Designing a minibinder for a Rhodospirillales C_GCAxxG_C_C family protein

A surface that mixes hydrocarbon with charge poses a double problem: a binder has to cover the nonpolar side chains without stranding their charged neighbours away from water. The site on this target, a C_GCAxxG_C_C family protein from Rhodospirillales, was such a surface, mostly helical, with leucine, isoleucine and phenylalanine set among acidic and basic residues.

Target sequence: MSERIETAIEIFGPENCNCSQAVAVAFGEDVGMEKPMAMDVARGFGGGIGRFGLTCGAVTGALMILGLKVSKDEPDEKKAKAKAYEMAGEFRTKFEARHGTMECKSLVGIDLSTEEGKKLNDEKKITRTLCPDFVRTAAEILDDMV

Starting binder, 87 residues: GHPRSAAQERRIARALAIIRELLEEDDPDVDPRVLIRLLRGLIRRAERAGASSELIRELQAQLVRAEEVAERRRRRSSSGRRRRRRQ

Here is the predicted structure of the unmutated complex.
Amino acid sequence: MSERIETAIEIFGPENCNCSQAVAVAFGEDVGMEKPMAMDVARGFGGGIGRFGLTCGAVTGALMILGLKVSKDEPDEKKAKAKAYEMAGEFRTKFEARHGTMECKSLVGIDLSTEEGKKLNDEKKITRTLCPDFVRTAAEILDDMV
Amino acid sequence: GHPRSAAQERRIARALAIIRELLEEDDPDVDPRVLIRLLRGLIRRAERAGASSELIRELQAQLVRAEEVAERRRRRSSSGRRRRRRQ
């Protein structure tokens, strides 16, 4: 299916959005998060958390969506936390099965936190060309879970 | 083919073009083992999408090239020679 999957890809490409914003916007309405809020909450997670090459933005955006889904379904905070961790683990297992890691710098092969990595990325459009595949994977996993 | 399949094939082809350039230039700031992983993933996605045999063969050729680059760097790093470090 998935109108939401293609929406995430489309948002990432032409709208100058990062991976986390793309995933959060594409799935946000189904979990009660309007587009302005999704754009705002996810803004800092691009480039593996502010360009530091840590956790991939497509992953962090997906985890935001999963947390909101759990909040809609489970009013007890202890049960909600347990369920959110369970769903995060399921997401991680599926994402790593396809890509081997959730770490941005390991996914794209450059370190965006260095001047050299940033310059190479700007010149070659590495993240813009390679990261749609990670956005698609995250959206495909979410489409099954939300 | 199907419109979504054609769009996906075009995205895979763009990724291939960038990876090919990175391998050709052998930039020391790019880890060739990551490129191997990327190429394996793209091959799987291309097969799932029903991409042309030509695209799949090009991806496979670049995978072989990436493996060669990774092997060459492993041999150079064990020797420590500075004349082999270049942009």
């Amino acid at each position: 299916m998935s109108e939401r999957i293609e929406t995430a890809i489309e948002i990432f490409g032409p709208e100058n959005c990062n991976c986390s914003q793309a995933v959060a916007v594409a799935f946000g309405e189904d979990v009660g998060m309007e587009k302005p809020m999704a754009m705002d909450v996810a803004r800092g997670f691009g480039g593996g958390i502010g360009r530091f090459g840590l956790t991939c933005g497509a992953v962090t955006g997906a985890l935001m969506i999963l947390g909101l889904k759990v909040s809609k379904d489970e009013p007890d905070e202890k049960k909600a936390k347990a369920k959110a961790y369970e769903m995060a683990g399921e997401f991680r297992t599926k994402f790593e099965a396809r890509h081997g890691t959730m770490e941005c710098k390991s996914l794209v092969g450059i370190d965006l936190s260095t001047e050299e990595g940033k310059k190479l990325n700007d010149e070659k459009k590495i993240t813009r060309t390679l990261c749609p595949d990670f956005v698609r994977t995250a959206a495909e996993i979410l489409d099954d879970m939300v | 083919g199907h419109p979504r399949s054609a769009a996906q094939e075009r995205r895979i082809a763009r990724a291939l073009a960038i990876i090919r350039e990175l391998l050709e230039e052998d930039d020391p700031d790019v880890d060739p083992r990551v490129l191997i992983r990327l190429l394996r993933g793209l091959i799987r996605r291309a097969e799932r999408a029903g991409a042309s045999s030509e695209l799949i063969r090009e991806l496979q050729a670049q995978l072989v090239r990436a493996e060669e680059v990774a092997e060459r760097r492993r041999r150079r790093s064990s020797s420590g020679r500075r004349r082999r470090r270049r942009q």

The binder faced the site with two helices and the loop between them. All structures and outcomes here were computed rather than measured, so every effect on binding is a prediction. Each candidate was made from, and compared with, the best design so far, called the parent sequence.

1. R4L replaced the binder's Arg4, which lay in the first helix against the target's Glu6. I'd call R4L neutral for predicted binding, and it was not kept. The candidate could not be placed reliably on the target, so what the leucine touched remained unknown.

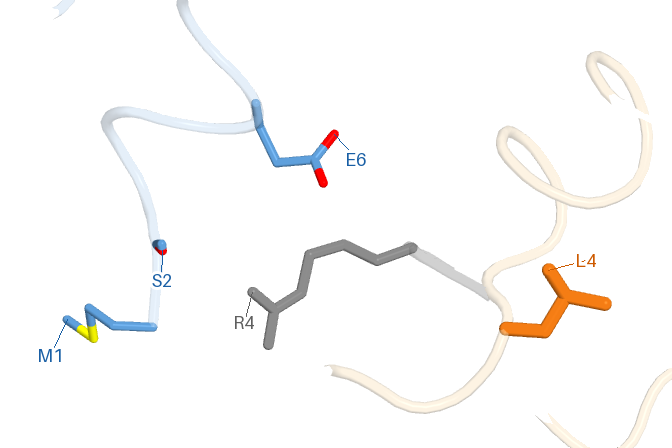
R4L, laid onto the earlier design's pose near target Met1, Ser2 and Glu6, with the old side chain gray, the new one orange and target residues blue. In every panel, a dashed line is a polar contact in that particular model; a bond that most other predictions lack is treated as absent in the text.

2. L38Q put an amide in place of Leu38, which rested on the target's Phe134 from the binder's second helix. For this candidate, predicted affinity fell, and leucine stayed. No trustworthy pose emerged, but a polar group may have been a poor substitute for hydrocarbon beside an aromatic ring.

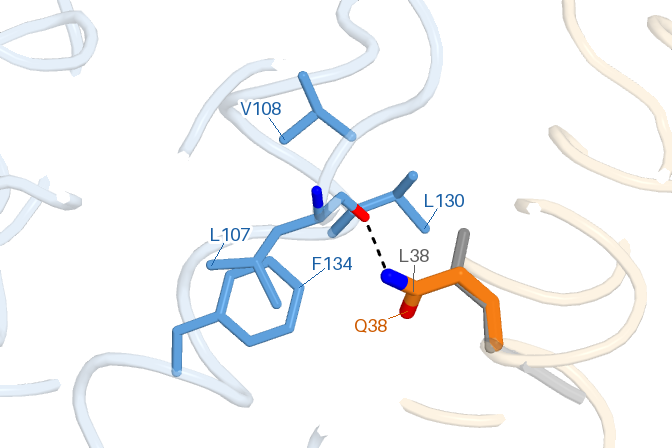
L38Q with target Leu107, Val108, Leu130 and Phe134.

3. E25N shortened and neutralized the binder's Glu25, a first-helix residue salt-bridged to the target's Lys124. The call for E25N was that modelled binding went down, so glutamate remained. The new pose was uncertain, although losing the charge pair was a plausible cause.

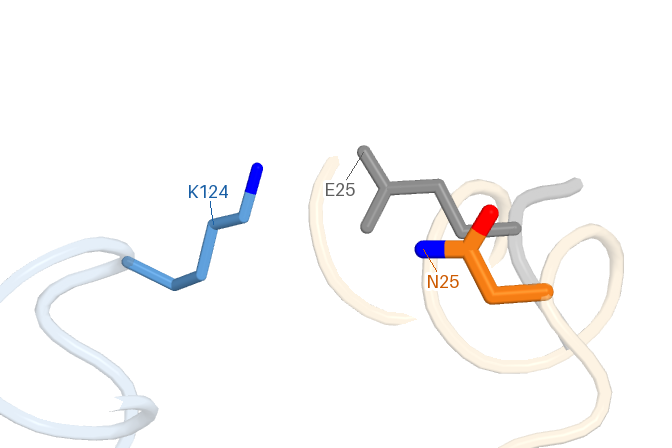
E25N with target Lys124.

4. L38Y returned to the binder's Leu38 and its contact with the target's Phe134. The change was predicted to help binding and entered the parent sequence. Tyrosine lay against target Leu130, Asp133 and Phe134 and hydrogen-bonded to the backbone of that leucine. Since glutamine could also offer hydrogen bonds, the likely advantage was having a broad ring for packing together with a polar tip.

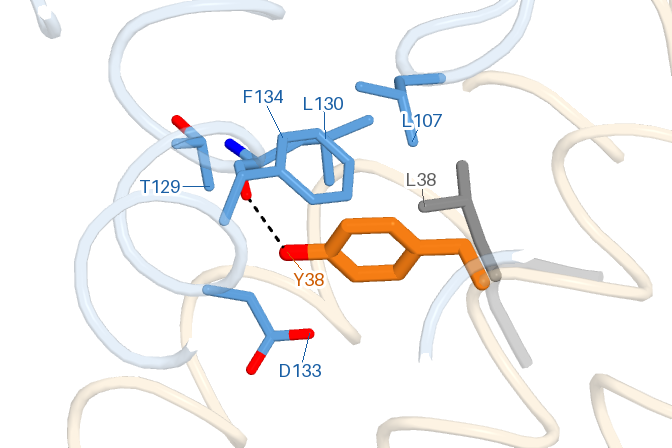
L38Y with target Leu130, Asp133 and Phe134.

5. I18L and D29K came together. The binder's Ile18, in the first helix, touched target Thr129, while its loop residue Asp29 only grazed target Gly109, Ile110, Glu116 and Leu120. This candidate's affinity was expected to rise above that of the parent sequence, and both replacements were kept. Leu18 spanned target Ile126, Thr129 and Leu130, and Lys29 settled against target Glu116 and Leu120. Wider nonpolar coverage or a more suitable charge near the glutamate could have helped, but the two effects could not be separated.

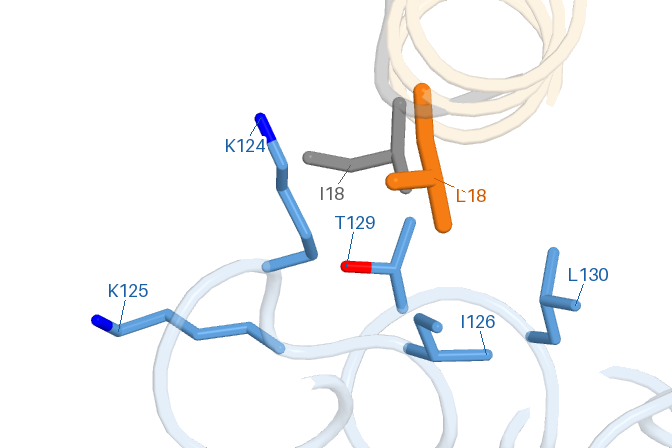
I18L with target Ile126, Thr129 and Leu130.

6. L35F enlarged the binder's Leu35, a second-helix residue with no consistent target contact. I'd call L35F a predicted winner, and it was carried forward. The ring only brushed target Leu130. Meanwhile, binder Val34 lost contact with target Ser106, and binder Arg44 approached the like-charged target Arg98. These contacts did not explain the gain.

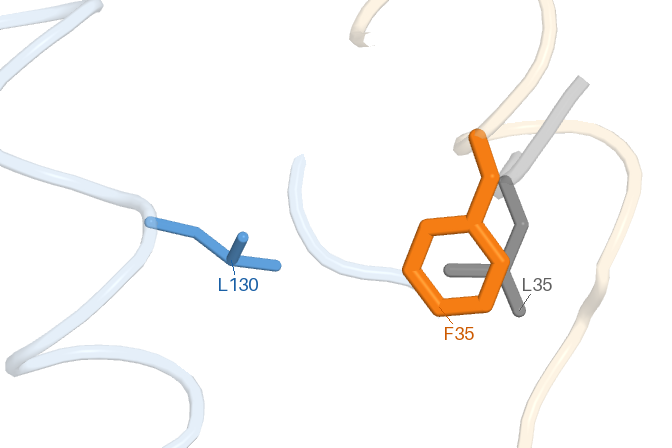
L35F with target Leu130.

7. R4E reversed the charge of the binder's Arg4, beside the target's Glu6. Computed affinity stayed about level with the parent sequence, which was retained. The glutamate found no lasting partner on the target. Taken with R4L, this suggested that position 4 contributed little.

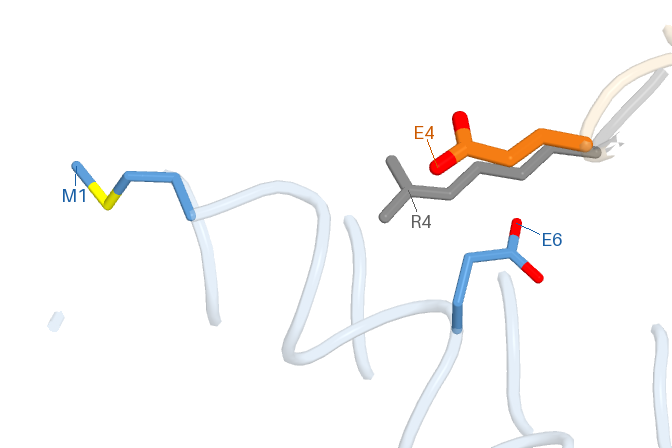
R4E with target Met1 and Glu6.

8. R11F replaced the binder's Arg11, which reached from the first helix to form a salt bridge with target Glu6 and touch target Ile9, near the positive target Arg136. Here the call was that predicted binding went down, and arginine stayed. Phe11 lay against target Asp133 instead. Among other shifts, binder Ile19 left target Leu130, and binder Tyr38 moved its hydrogen bond to target Asp133. Losing the salt bridge probably outweighed any relief from repulsion.

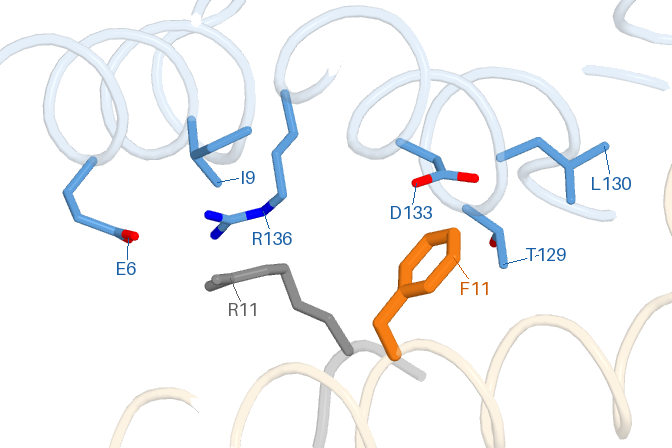
R11F with target Glu6, Ile9, Asp133 and Arg136.

9. Q8F placed a ring at the binder's Gln8, which leaned on the target's Arg136 from the first helix. The change hurt modelled binding and was dropped. Aromatic rings can stack with arginine, but Phe8 held no stable target contact. Binder Arg11 also lost target Glu6 and Ile9, and binder Ile19 lost target Leu130, suggesting that glutamine had helped to seat this helix.

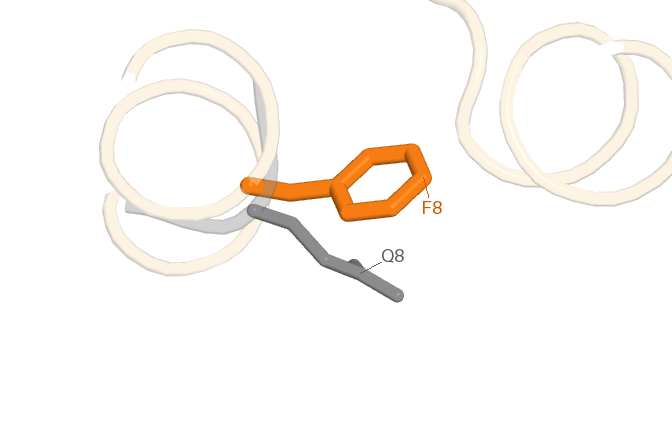
Q8F, with the old binder laid onto the new pose and no target residue near enough to draw.

10. L22M and V30A altered two nonpolar binder residues: Leu22 in the first helix, against target Ile126, and Val30 in the loop, against target Ile110. The candidate's affinity was expected to sink below that of the parent sequence, and neither was kept. Met22 reached target Lys124 and Ile126, whereas Ala30 only skimmed target Gly109, Ile110 and Leu120. Looser loop packing or methionine's flexibility might have been responsible, but neither replacement was tested alone.

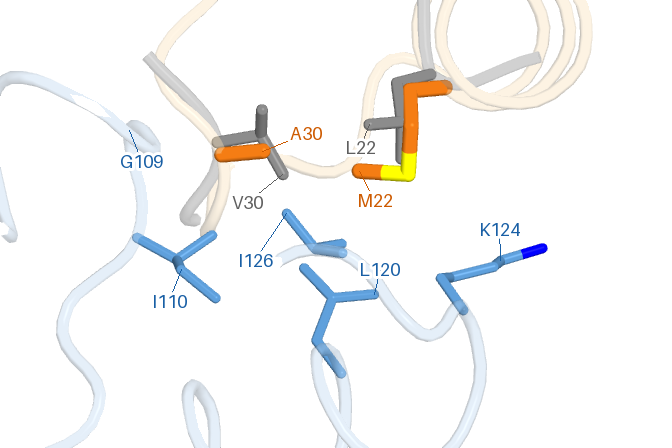
L22M and V30A with target Gly109, Ile110, Leu120, Lys124 and Ile126.

11. A15R and V34Q changed one residue in each binder helix. Ala15 had made glancing contact with target Thr129 and Leu130, and Val34 had rested on target Gly109. I'd call the pair a heavy loser for predicted binding, and it was discarded. Arg15 hydrogen-bonded to the backbone of target Thr129 and touched target Leu130, while Gln34 still met target Gly109. However, binder Arg11 lost target Glu6 and Ile9, and binder Ile19 lost target Leu130. The bulky arginine may have displaced the first helix, though the glutamine could have shared the blame.

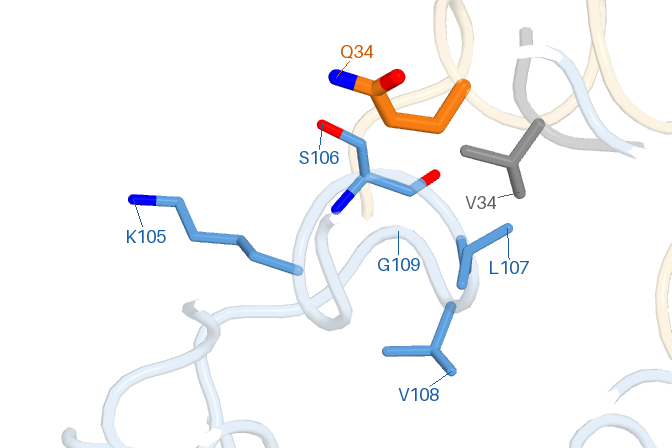
V34Q with target Ser106, Val108 and Gly109.

12. L22E introduced a charge where the binder's Leu22 covered the target's Ile126. For this candidate, predicted affinity fell steeply, so leucine stayed. Glu22 and binder Asp27 both formed salt bridges with target Lys124, but binder positions 18 and 22 both let go of target Ile126. The new charge pairs apparently could not repay the lost hydrophobic packing.

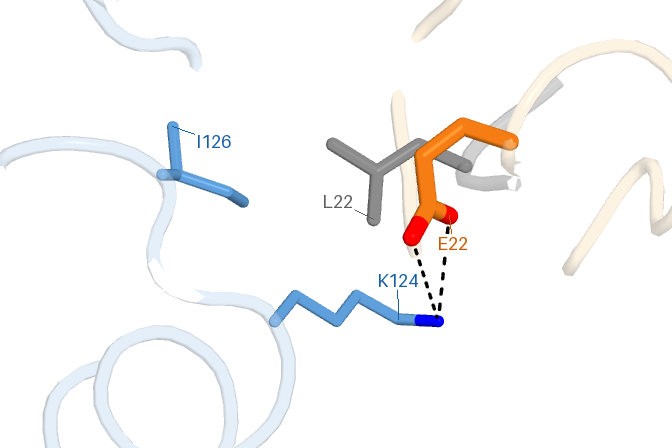
L22E with target Lys124 and Ile126.

13. L18F enlarged the binder's Leu18, by then nestled among target Lys124, Ile126, Thr129 and Leu130. The call was that computed binding went far down, and the replacement was rejected. Phenylalanine kept all those partners except the lysine, but binder Arg11 parted from target Glu6 and Ile9, and binder Ile19 from target Leu130. The ring was probably too bulky for a place that had accommodated isoleucine and leucine.

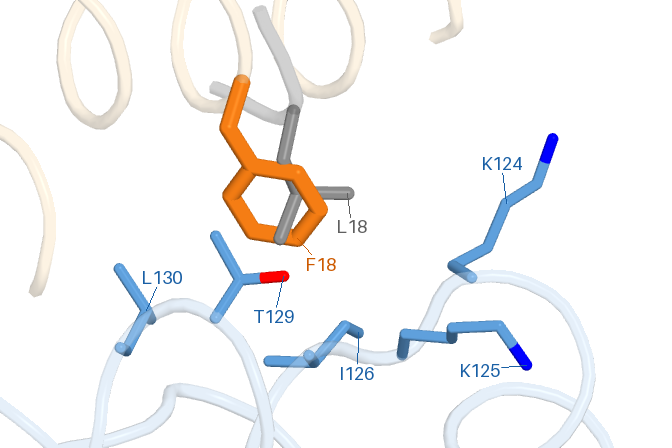
L18F with target Lys124, Ile126, Thr129 and Leu130.

14. R14K exchanged one positive side chain for another at the binder's Arg14, a first-helix residue that scarcely reached target Thr129. The change was predicted to be roughly neutral for binding and was not adopted. Lysine made the same faint contact, as seemed reasonable for a conservative replacement at the interface edge.

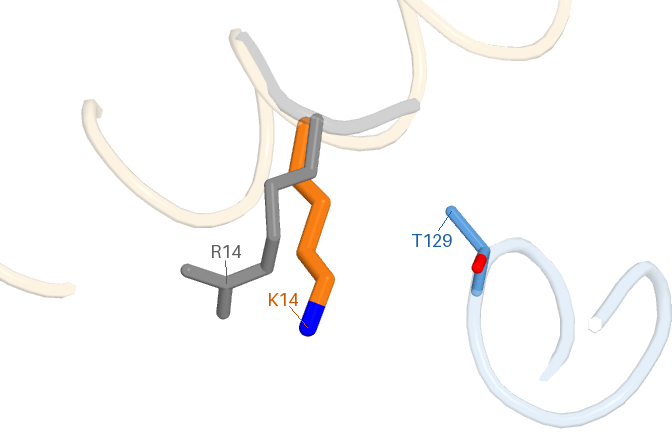
R14K with target Thr129.

15. G41N added a side chain at the binder's Gly41, in the second helix, which had only slight contact with target Arg98. This candidate's affinity was expected to exceed that of the parent sequence, and it became the new parent. Asn41 lay against target Arg98 and hydrogen-bonded both to its backbone and to target His99. The small amide probably filled a polar gap, outweighing the approach of binder Arg48 to the like-charged target Arg98.

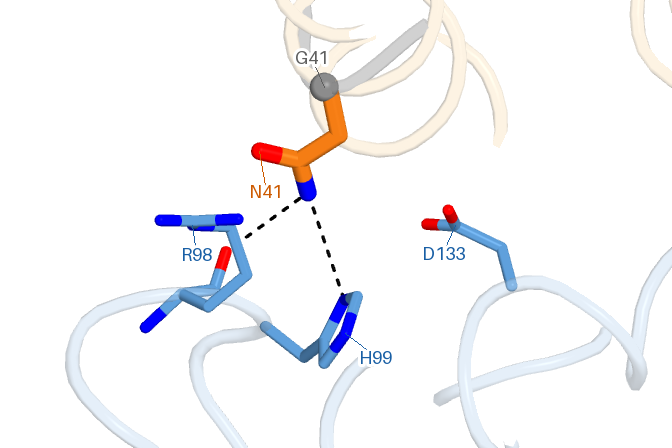
G41N with target Arg98, His99 and Asp133.

16. R11F was tried in the new parent sequence, where binder Arg11 still paired with target Glu6 and touched target Ile9. I'd call R11F a predicted loser here too, and it was left out. The ring met target Pro132 and Asp133, while binder Gln8 lost a hydrogen bond to target Arg136. The forfeited arginine contacts again offered the simplest explanation.

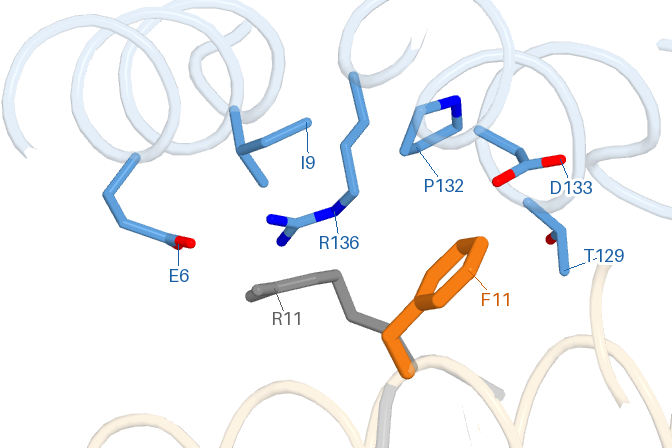
R11F with target Glu6, Ile9, Pro132, Asp133 and Arg136.

17. R11F and A15Q were combined, replacing the binder's salt-bridged Arg11 and its Ala15, which lightly touched target Thr129 and Leu130. Modelled affinity fell relative to the parent sequence, which stood unchanged. Phe11 rested on target Pro132, and Gln15 touched target Thr129 and hydrogen-bonded to its backbone. Binder Gln8 again lost its bond to target Arg136. The added glutamine apparently could not make up for removing the arginine.

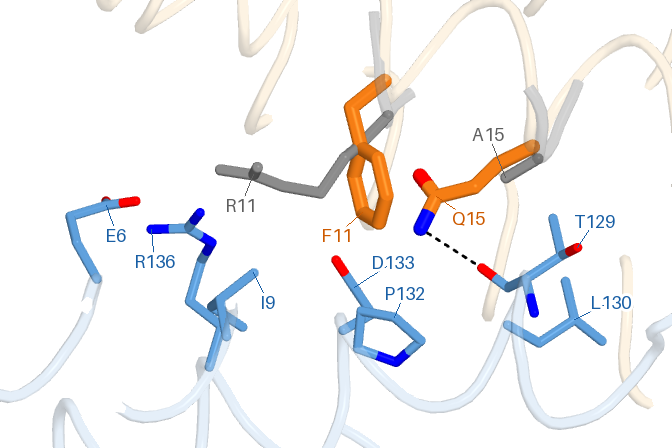
R11F and A15Q with target Glu6, Thr129, Pro132 and Arg136.

The best design was candidate 15, carrying I18L, D29K, L35F, L38Y and G41N. It was predicted to bind far better than the starting binder, and its interface was modelled with confidence.

Final sequence: GHPRSAAQERRIARALALIRELLEEDDPKVDPRVFIRYLRNLIRRAERAGASSELIRELQAQLVRAEEVAERRRRRSSSGRRRRRRQ

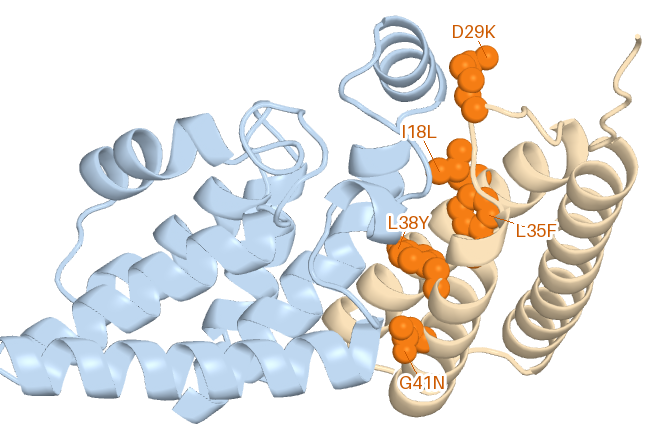
The whole final complex, with the target pale blue, the binder pale orange and side chains that differ from the start as orange spheres.

The predictions favored a nonpolar centre over the target's Ile126, Leu130 and Phe134, supplied by the binder's medium-sized aliphatic Leu18, Ile19 and Leu22 and by the ring and hydroxyl of its Tyr38. Around that centre they favored matched polar groups: binder Arg11 for target Glu6, binder Glu25 for target Lys124, binder Gln8 for target Arg136, and binder Asn41 for target Arg98 and His99. The binder's Phe35 was preferred for unclear reasons, and its Lys29 was assessed only alongside Leu18. Its Glu21 and Arg45 made further salt bridges but were never varied, while its positions 4 and 14 tolerated the replacements tried.

In the binder, the predictions disfavored phenylalanine at positions 8, 11 and 18, glutamate at 22, asparagine at 25 and glutamine at 38, as well as the pairs A15R with V34Q and L22M with V30A. Overall, they favored adding hydrogen bonds where the existing packing and charge pairs stayed in place.